The surface our binder covers on bacterial ribosome-binding factor A is mostly helical and largely hydrophobic. Aliphatic side chains, prolines and aromatic rings make up most of it, with a serine and a threonine among them and a basic patch of arginine and lysine.

The target sequence is: MQVELKSEQANEMIDRIAKYLVQRKMAAPAIITIESLRPLSRIGSQVLYFLAPFAEIIFNAEEYQKFALLLEDQQNIKNLVNRIDELDVEMYKEERKHKRLLKKRRINKIKKIFKK

We start from this 66-residue minibinder, two helices joined by an acidic loop: SELLDMGIRIFKNLVRAYEAMIAEEEDDDDDDDDEERLELLKFFLSRAREILRRLEAAKAAEERQQ

The predicted pose of the binder on its target:
């Protein structure tokens, strides 16, 4: 097996953290924090400090050390933000459809008031 | 020291962002799996405030040496 196994492992770890954050409705806070820290480049430690409570729950000791190293690569931080956003959009897809439907029904009720 | 100034500005903005998110959550009446989210927001606000405090202390120490 090859270098791709390390990439696949990195993406798996990103996916696990992203799922955990999104399930707790923490997508926006996570994205805001990570994006705010970008100007301080090479701050994988700062991103890890924010994510540590989640990472400590999800990862064993060996995985945690690998995740810390993974965060020193800016591409992985970018991938993490993208994955958080993707999962957040997907999870709330049904809720958005429902809100759209309720808005439509409110508008139709108003229109009926103007008809006799 | 430019890094200190940048860090202070970033963490001041993060503190404000978390305060706003907490205020919004507390104003939302009901329904609530929100208790866990509110606890997490408060936890991260506390962390952001601590980092800000340390950066401001480092800045003050730097100014005393000049």
């Amino acid at each position: 097996m090859q270098v791709e196994l390390k990439s696949e492992q990195a993406n798996e770890m990103i996916d696990r953290i992203a799922k955990y954050l999104v399930q707790r409705k923490m997508a926006a806070p996570a994205i805001i924090t990570i994006e705010s820290l970008r100007p301080l480049s090479r701050i994988g430690s700062q991103v890890l400090y924010f994510l540590a409570p989640f990472a400590e729950i999800i990862f064993n000791a060996e995985e945690y050390q690998k995740f810390a190293l993974l965060l020193e690569d800016q591409q992985n931080i970018k991938n993490l933000v993208n994955r958080i956003d993707e999962l957040d959009v997907e999870m709330y897809k049904e809720e958005r459809k429902h809100k759209r439907l309720l808005k439509k029904r409110r508008i139709n009720k108003i229109k009926k008031i103007f008809k006799k | 020291s430019e890094l200190l100034d940048m860090g202070i500005r970033i963490f001041k903005n993060l503190v404000r962002a978390y305060e706003a998110m907490i205020a919004e959550e507390e104003d939302d009446d009901d329904d609530d799996d929100d208790e866990e989210r509110l606890e997490l927001l408060k936890f991260f606000l506390s962390r952001a405030r601590e980092i800000l405090r340390r950066l401001e202390a480092a800045k003050a120490a730097e100014e005393r040496q000049q």

The binder's first helix lies along target residues Pro29 to Leu40, while its second reaches from target Arg24 and Lys25 across to Tyr49, Phe50 and Phe54. Each candidate makes substitutions in the incumbent, the best binder so far, and is compared with it. All structures and binding effects here are computed predictions, not experimental observations.

## Candidate 1: Phe11Thr

We begin in the first helix, where Phe11 rests against target Leu37. Phe11Thr brings a large predicted loss, and the binder can no longer be placed reliably. A small, polar threonine probably cannot supply the hydrophobic bulk of the ring.

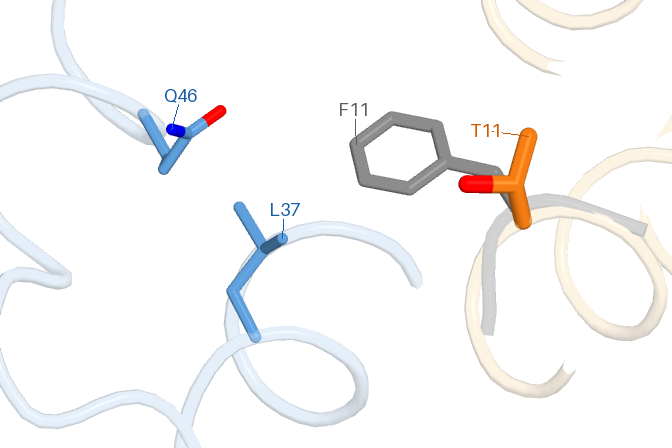
Phe11Thr beside target Leu37 and Gln46, with the old side chain gray, the new one orange and target residues blue. Here and below, any dashes link polar atoms that lie close in one sampled model; the description keeps to bonds found in a majority of the models.

## Candidate 2: Phe43Ala

Phe43Ala removes a second-helix ring that touches target Pro53. The result is a predicted gain, and this becomes the incumbent. Ala43 makes no lasting contact, but binder Phe11 and Tyr18 now reach target Phe50, and binder Phe44 reaches target Pro29, while Leu14 leaves target Thr33. Removing the bulk may let the other aromatic side chains settle closer.

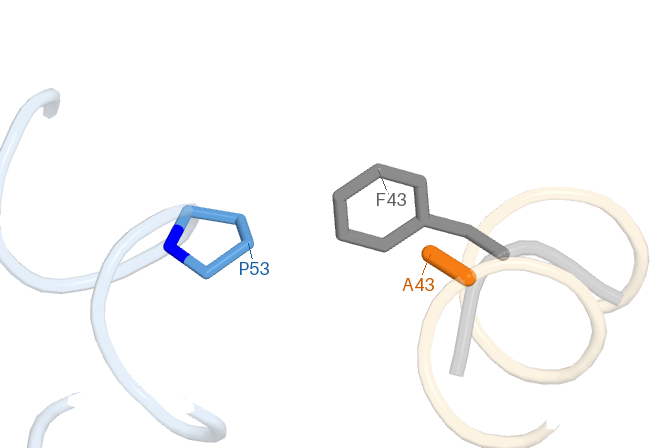
Phe43Ala next to target Pro53.

## Candidate 3: Ile10Val and Met21Phe

In the first helix, Ile10Val shortens a side chain lying on target Ser36, Pro39 and Leu40, and Met21Phe replaces one on target Pro29 and Ile32. Together they give a predicted loss. Val10 no longer reaches Pro39, while Phe21 keeps methionine's partners and adds target Ala28. Either the missing methyl group or the stiffer, larger ring could be responsible.

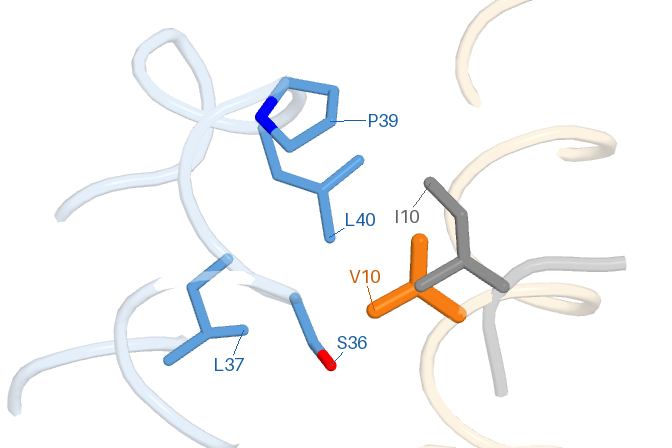
Ile10Val with target Ser36, Leu37, Pro39 and Leu40.

## Candidate 4: Ala20Ile

Ala20Ile enlarges a first-helix residue that has no persistent target contact. The prediction is essentially unchanged, so we keep alanine. Isoleucine finds no partner either, which probably explains why its extra bulk earns nothing.

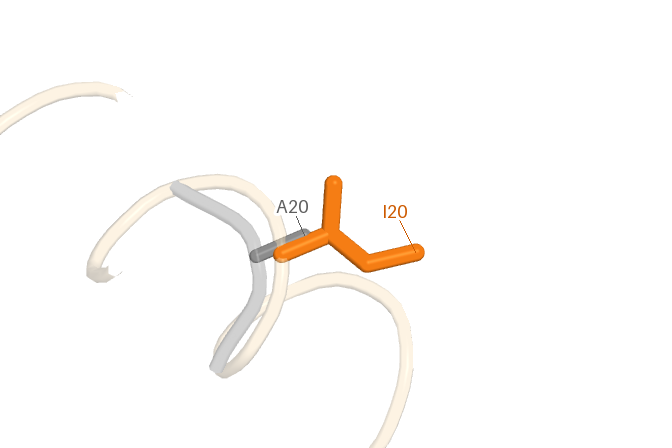
Ala20Ile, with no target residue near enough to draw.

## Candidate 5: Asp32Glu

Binder Asp32 sits in the loop without a regular partner, and Asp32Glu lengthens it by one carbon. Predicted binding stays level, and the incumbent stands. Glutamate preserves the charge and likewise stays off the target.

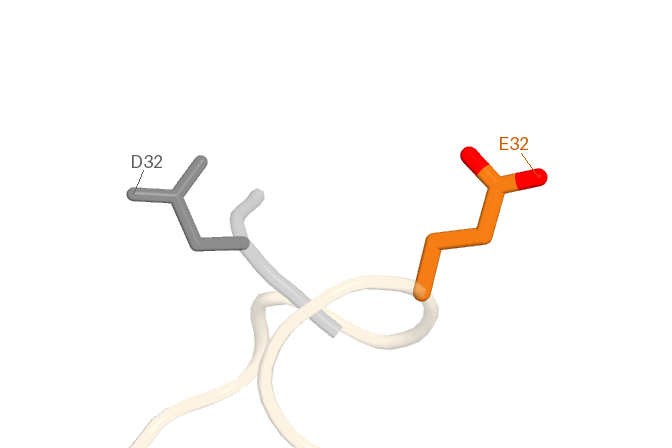
Asp32Glu, with the old binder overlaid on the new pose and no target residue close enough to show.

## Candidate 6: Met21Tyr and Arg47Gln

Met21Tyr changes the residue over target Pro29 and Ile32. Arg47Gln changes a second-helix residue that hydrogen-bonds to the backbone of target Tyr49 and leans on Tyr49, Phe50 and Pro53. A large predicted loss follows. Tyr21 adds target Ala28, and Gln47 retains the hydrogen bond but stops packing against Tyr49. From this pair alone, we cannot assign the cost.

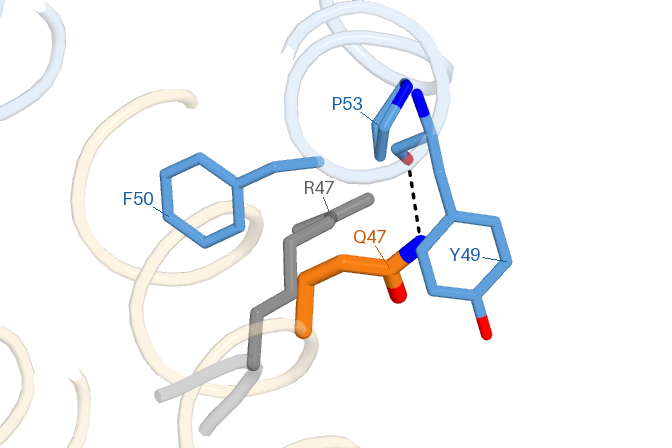
Arg47Gln beside target Tyr49, Phe50 and Pro53.

## Candidate 7: Met6Leu and Asp28Leu

Met6Leu alters an early first-helix residue touching target Pro39, and Asp28Leu alters a loop residue with no stable contact. Here we get a predicted gain, and both are carried forward. Leu6 covers target Leu40 as well as Pro39, whereas Leu28 remains unengaged. The broader hydrophobic contact is a plausible cause, though the loop substitution may also contribute.

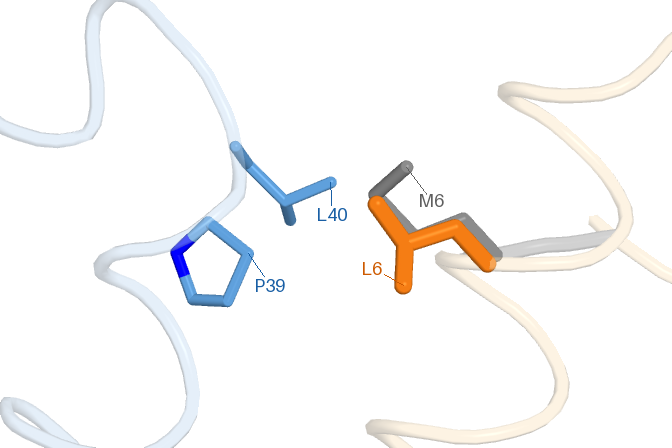
Met6Leu with target Pro39 and Leu40.

## Candidate 8: Ile10Tyr and Leu40Ile

Ile10Tyr puts a ring where isoleucine meets target Ser36, Pro39 and Leu40. Leu40Ile reshapes the binder's own Leu40, which lies in the second helix against target Met26 and Phe54. The predicted loss is large, with no dependable bound arrangement. Tyrosine may crowd its site, or isoleucine's branching near the backbone may suit the helix poorly.

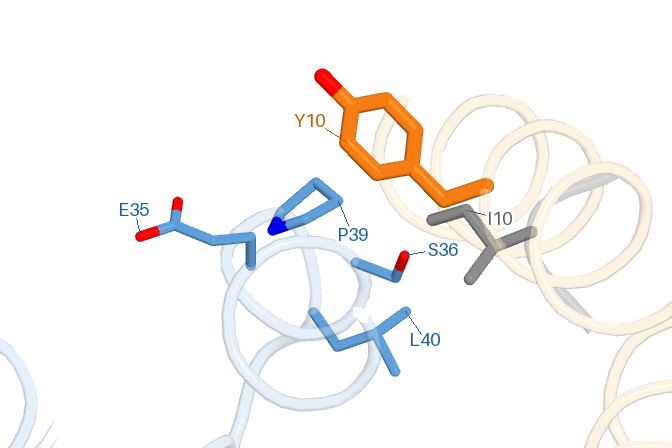
Ile10Tyr among target Glu35, Ser36, Pro39 and Leu40.

## Candidate 9: Met21Tyr

Now Met21Tyr comes alone, replacing the methionine on target Pro29 and Ile32. By itself it produces a large predicted loss. Tyr21 keeps both partners and adds target Ala28, but binder Leu6 slips off target Pro39. Perhaps the rigid ring disturbs the seating of the whole helix; touching more residues need not mean fitting better.

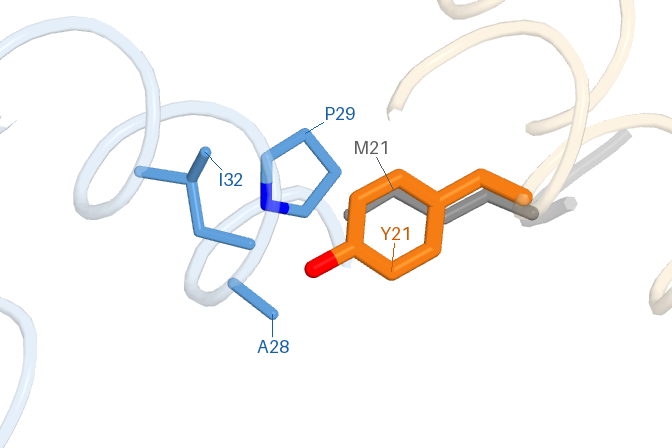
Met21Tyr against target Ala28, Pro29 and Ile32.

## Candidate 10: Tyr18Ile and Ala48Lys

Tyr18Ile replaces a first-helix residue that hydrogen-bonds to target Thr33 and touches Phe50. Ala48Lys, in the second helix, replaces another neighbor of that same ring. This pair shows a large predicted loss. Ile18 contacts only target Pro29, while Lys48 takes over the bond to Thr33 and lies against Thr33 and Phe50. A flexible, charged lysine may be a poor stand-in for tyrosine in such hydrophobic surroundings.

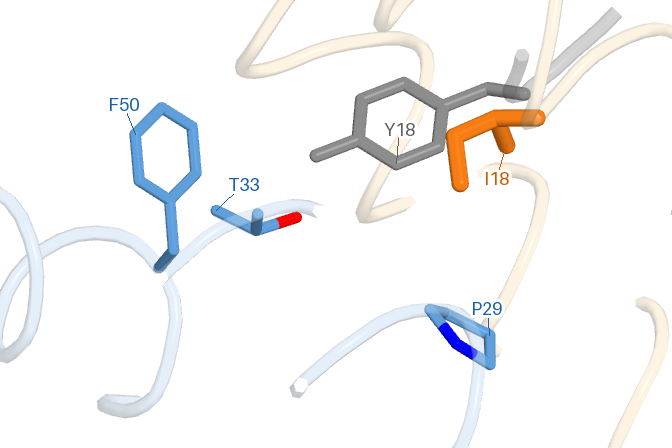
Tyr18Ile with target Pro29, Thr33 and Phe50.

## Candidate 11: Ile10Thr and Met21Tyr

Ile10Thr makes the residue on target Ser36, Pro39 and Leu40 smaller and polar, while Met21Tyr again changes the one on target Pro29 and Ile32. We see a large predicted loss. Thr10, like valine, gives up Pro39, and Tyr21 again adds target Ala28. Since that tyrosine is costly alone, threonine's share is uncertain.

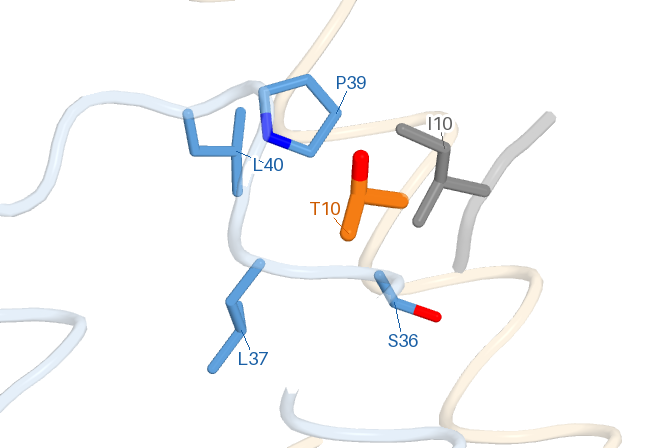
Ile10Thr beside target Ser36, Leu37, Pro39 and Leu40.

## Candidate 12: Leu14Met and Arg37Thr

Leu14Met changes the middle of the first helix, facing target Ile32 and Ser36. Arg37Thr shortens a second-helix residue that lies along target Lys25 and hydrogen-bonds to its backbone. The outcome is a large predicted loss. Met14 keeps Ser36 but trades Ile32 for target Thr33 and Phe50, and Thr37 bonds to the backbone of target Arg24 instead. Giving up either leucine's fit or arginine's reach could explain it.

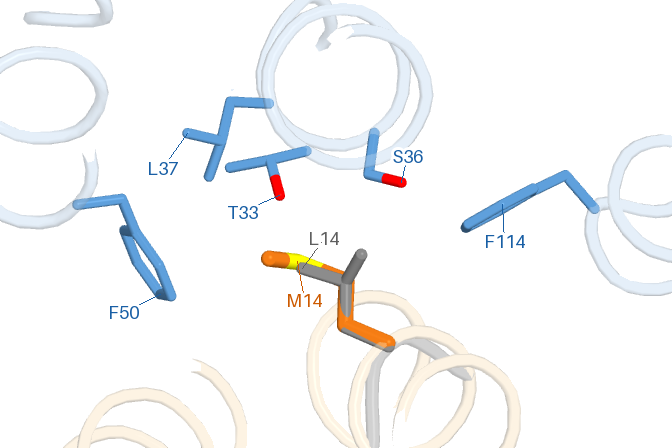
Leu14Met with target Thr33, Ser36, Leu37, Phe50 and Phe114, the old binder overlaid on the new pose.

## Candidate 13: Arg47Gln

Arg47Gln returns alone, at the arginine that bonds to the backbone of target Tyr49 and covers Tyr49, Phe50 and Pro53. There is no appreciable predicted change, and arginine stays. Gln47 preserves the hydrogen bond and loses only Pro53, so the positive charge seems dispensable. That points to Met21Tyr as the main liability in candidate 6.

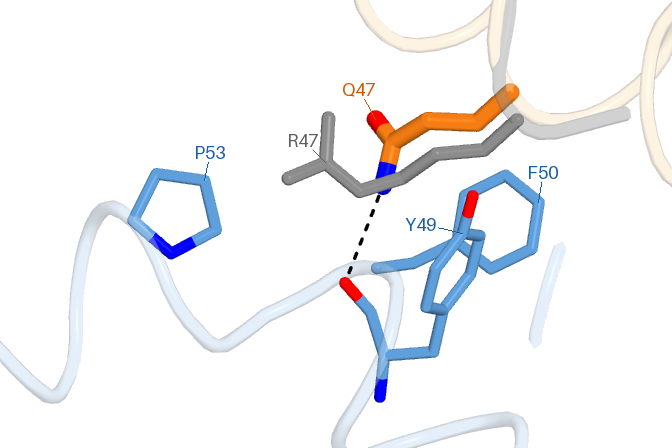
Arg47Gln near target Tyr49, Phe50 and Pro53.

## Candidate 14: Leu14Arg and Leu40Ala

Leu14Arg puts a charge where leucine touches target Ile32 and Ser36, and Leu40Ala trims the side chain on target Met26 and Phe54. They incur a large predicted loss, and no convincing complex emerges. Burying a charge and leaving a hydrophobic gap are both plausible penalties.

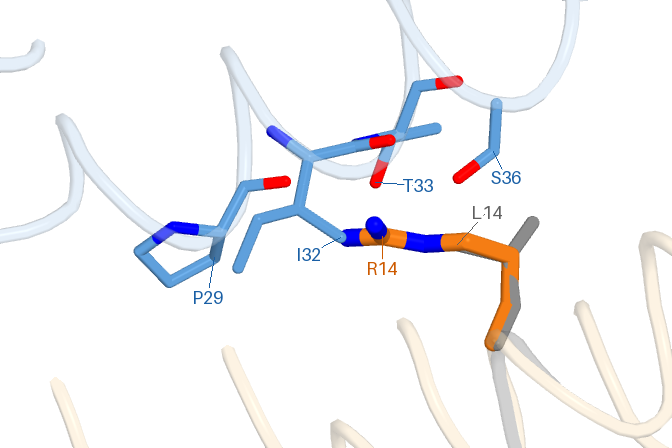
Leu14Arg near target Pro29, Ile32, Thr33 and Ser36, the variant overlaid on the earlier design's pose.

## Candidate 15: Met21Arg and Glu36Trp

Met21Arg replaces the methionine over target Pro29 and Ile32, while Glu36Trp removes the second helix's salt bridge to target Arg24. The prediction is a large loss, with the binder's position too uncertain to read contacts. The likely trouble is mismatched chemistry: charge arrives at a nonpolar patch and disappears opposite a basic one.

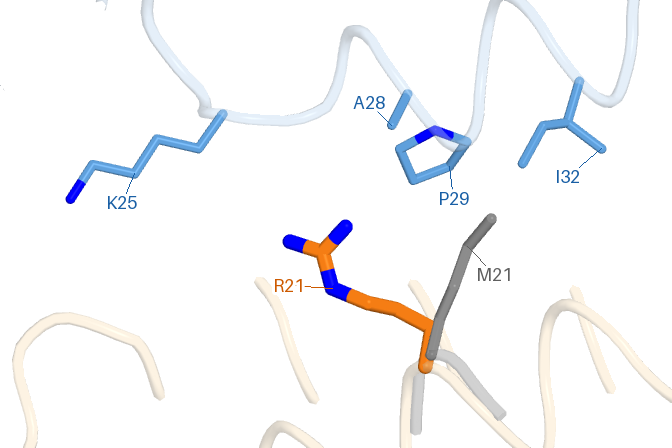
Met21Arg with target Lys25, Ala28, Pro29 and Ile32.

## Candidate 16: Ala17Val and Leu40Tyr

Ala17Val enlarges a first-helix residue that only grazes target Ile32, and Leu40Tyr enlarges the one on target Met26 and Phe54. This yields a predicted gain, and both join the incumbent. Val17 now sits against Ile32, which binder Met21 releases. Tyr40 keeps leucine's partners and extends to target Arg24 and Pro53. Both appear to fill available space, though we cannot divide the credit.

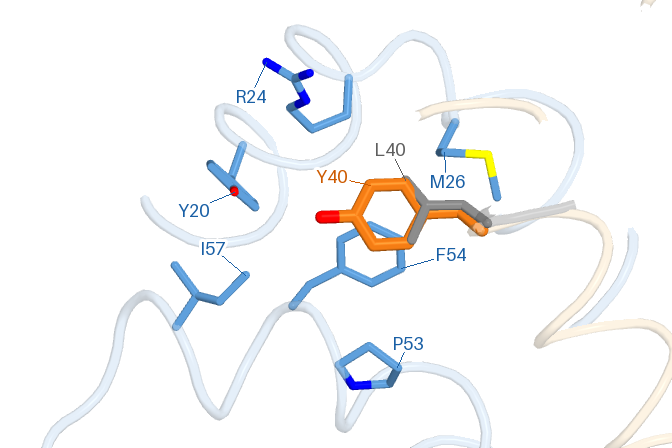
Leu40Tyr among target Tyr20, Arg24, Met26, Pro53, Phe54 and Ile57.

## Candidate 17: Arg47Tyr

Arg47Tyr exchanges the arginine spanning target Tyr49, Phe50 and Pro53 for a ring. It comes out as a predicted loss. Tyr47 hydrogen-bonds to the backbone of Phe50 rather than Tyr49 and rests on target Pro53 and Phe54. The binder shifts, gaining some contacts but pulling its Ile10 off target Pro39 and its Tyr18 off target Phe50. The ring may be accommodated at the expense of packing elsewhere.

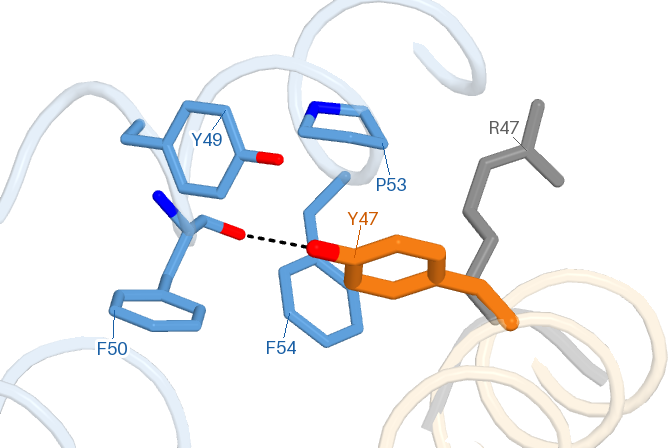
Arg47Tyr with target Tyr49, Phe50, Pro53 and Phe54, the old binder overlaid on the new pose.

## Candidate 18: Asp34Tyr and Tyr40Trp

Asp34Tyr changes a loop residue that brushes target Lys25, and Tyr40Trp expands the ring on target Arg24, Met26, Pro53 and Phe54. A large predicted loss results. Tyr34 has no settled contact, Trp40 retains only Met26 and Phe54, and binder Arg37 loses its hydrogen bond to Lys25. Tryptophan may fit awkwardly, or removing an acid near the basic patch may matter.

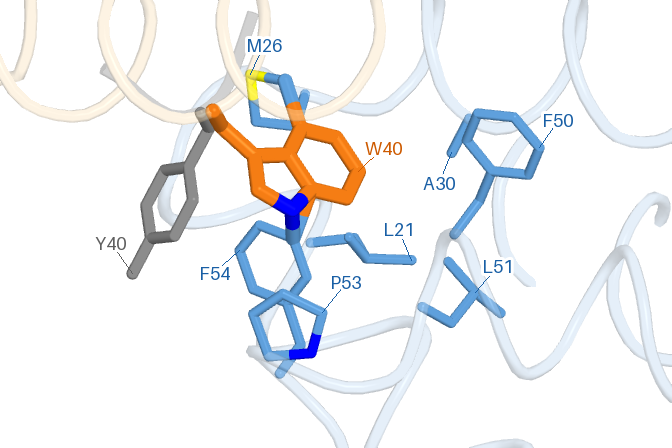
Tyr40Trp with target residues including Met26, Phe50, Pro53 and Phe54.

## Candidate 19: Phe44Ile and Arg47Tyr

Phe44Ile replaces the second-helix ring bridging target Met26, Pro29, Phe50 and Phe54, while Arg47Tyr revisits the contact with target Tyr49, Phe50 and Pro53. The combination gives a large predicted loss. Ile44 reaches only Phe54, and Tyr47 touches Tyr49 and Phe50 without a backbone hydrogen bond. Arg47Tyr alone costs less, suggesting that losing the bridging ring adds to the damage.

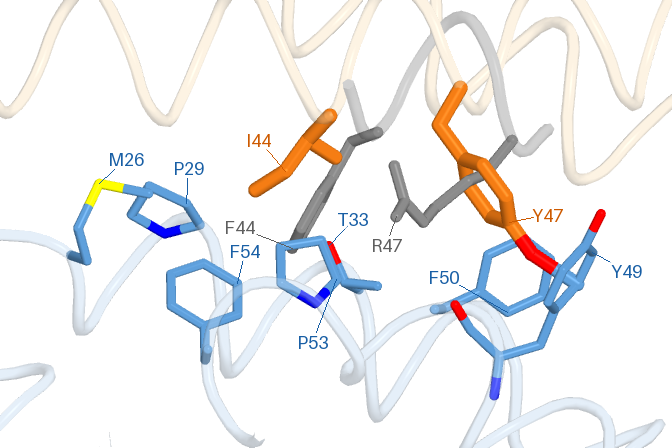
Phe44Ile and Arg47Tyr with target Met26, Pro29, Thr33, Tyr49, Phe50, Pro53 and Phe54.

## What the target asks of a binder

The best design is candidate 16, carrying Met6Leu, Ala17Val, Asp28Leu, Leu40Tyr and Phe43Ala. It shows a large predicted gain over the start, and its interface is modelled with confidence.

Its sequence is: SELLDLGIRIFKNLVRVYEAMIAEEEDLDDDDDDEERLEYLKAFLSRAREILRRLEAAKAAEERQQ

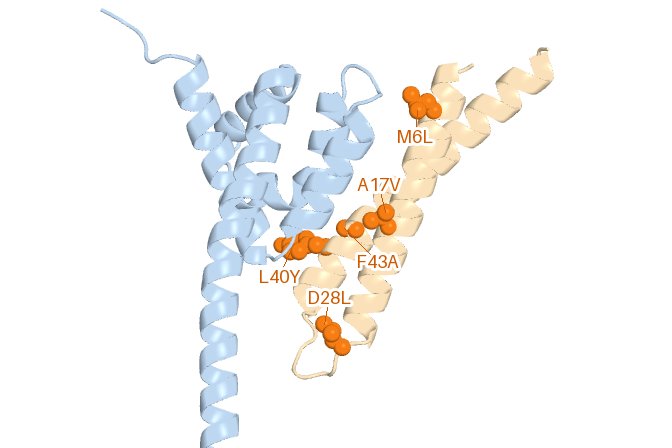
The final complex, with the target pale blue, the binder pale orange and side chains that differ from the start as orange spheres.

On the binder's first helix, the predictions favor medium-sized hydrophobic side chains: Leu6 and Ile10 over target Pro39 and Leu40, Leu14 and Val17 against target Ile32, and flexible Met21 on target Ala28 and Pro29. Binder Phe11 and Tyr18 bring rings to target Phe50, with the tyrosine also hydrogen-bonding to target Thr33.

On the second helix, they favor aromatic Tyr40 and Phe44 across target Met26 and Phe54, with a small residue at binder position 43. Binder Leu41, Ala48 and Ile51 complete the nonpolar face, while Glu36 and Arg37 make polar contacts with target Arg24 and Lys25. Position 47 accepts arginine or glutamine, both of which bond to the backbone of target Tyr49.

The predictions argue most directly against threonine at binder position 11 and tyrosine at 21 or 47. More tentatively, because those substitutions come in pairs, they discourage resizing Ile10, removing the rings at 18 or 44, placing tryptophan at 40, and introducing charge into the hydrophobic face.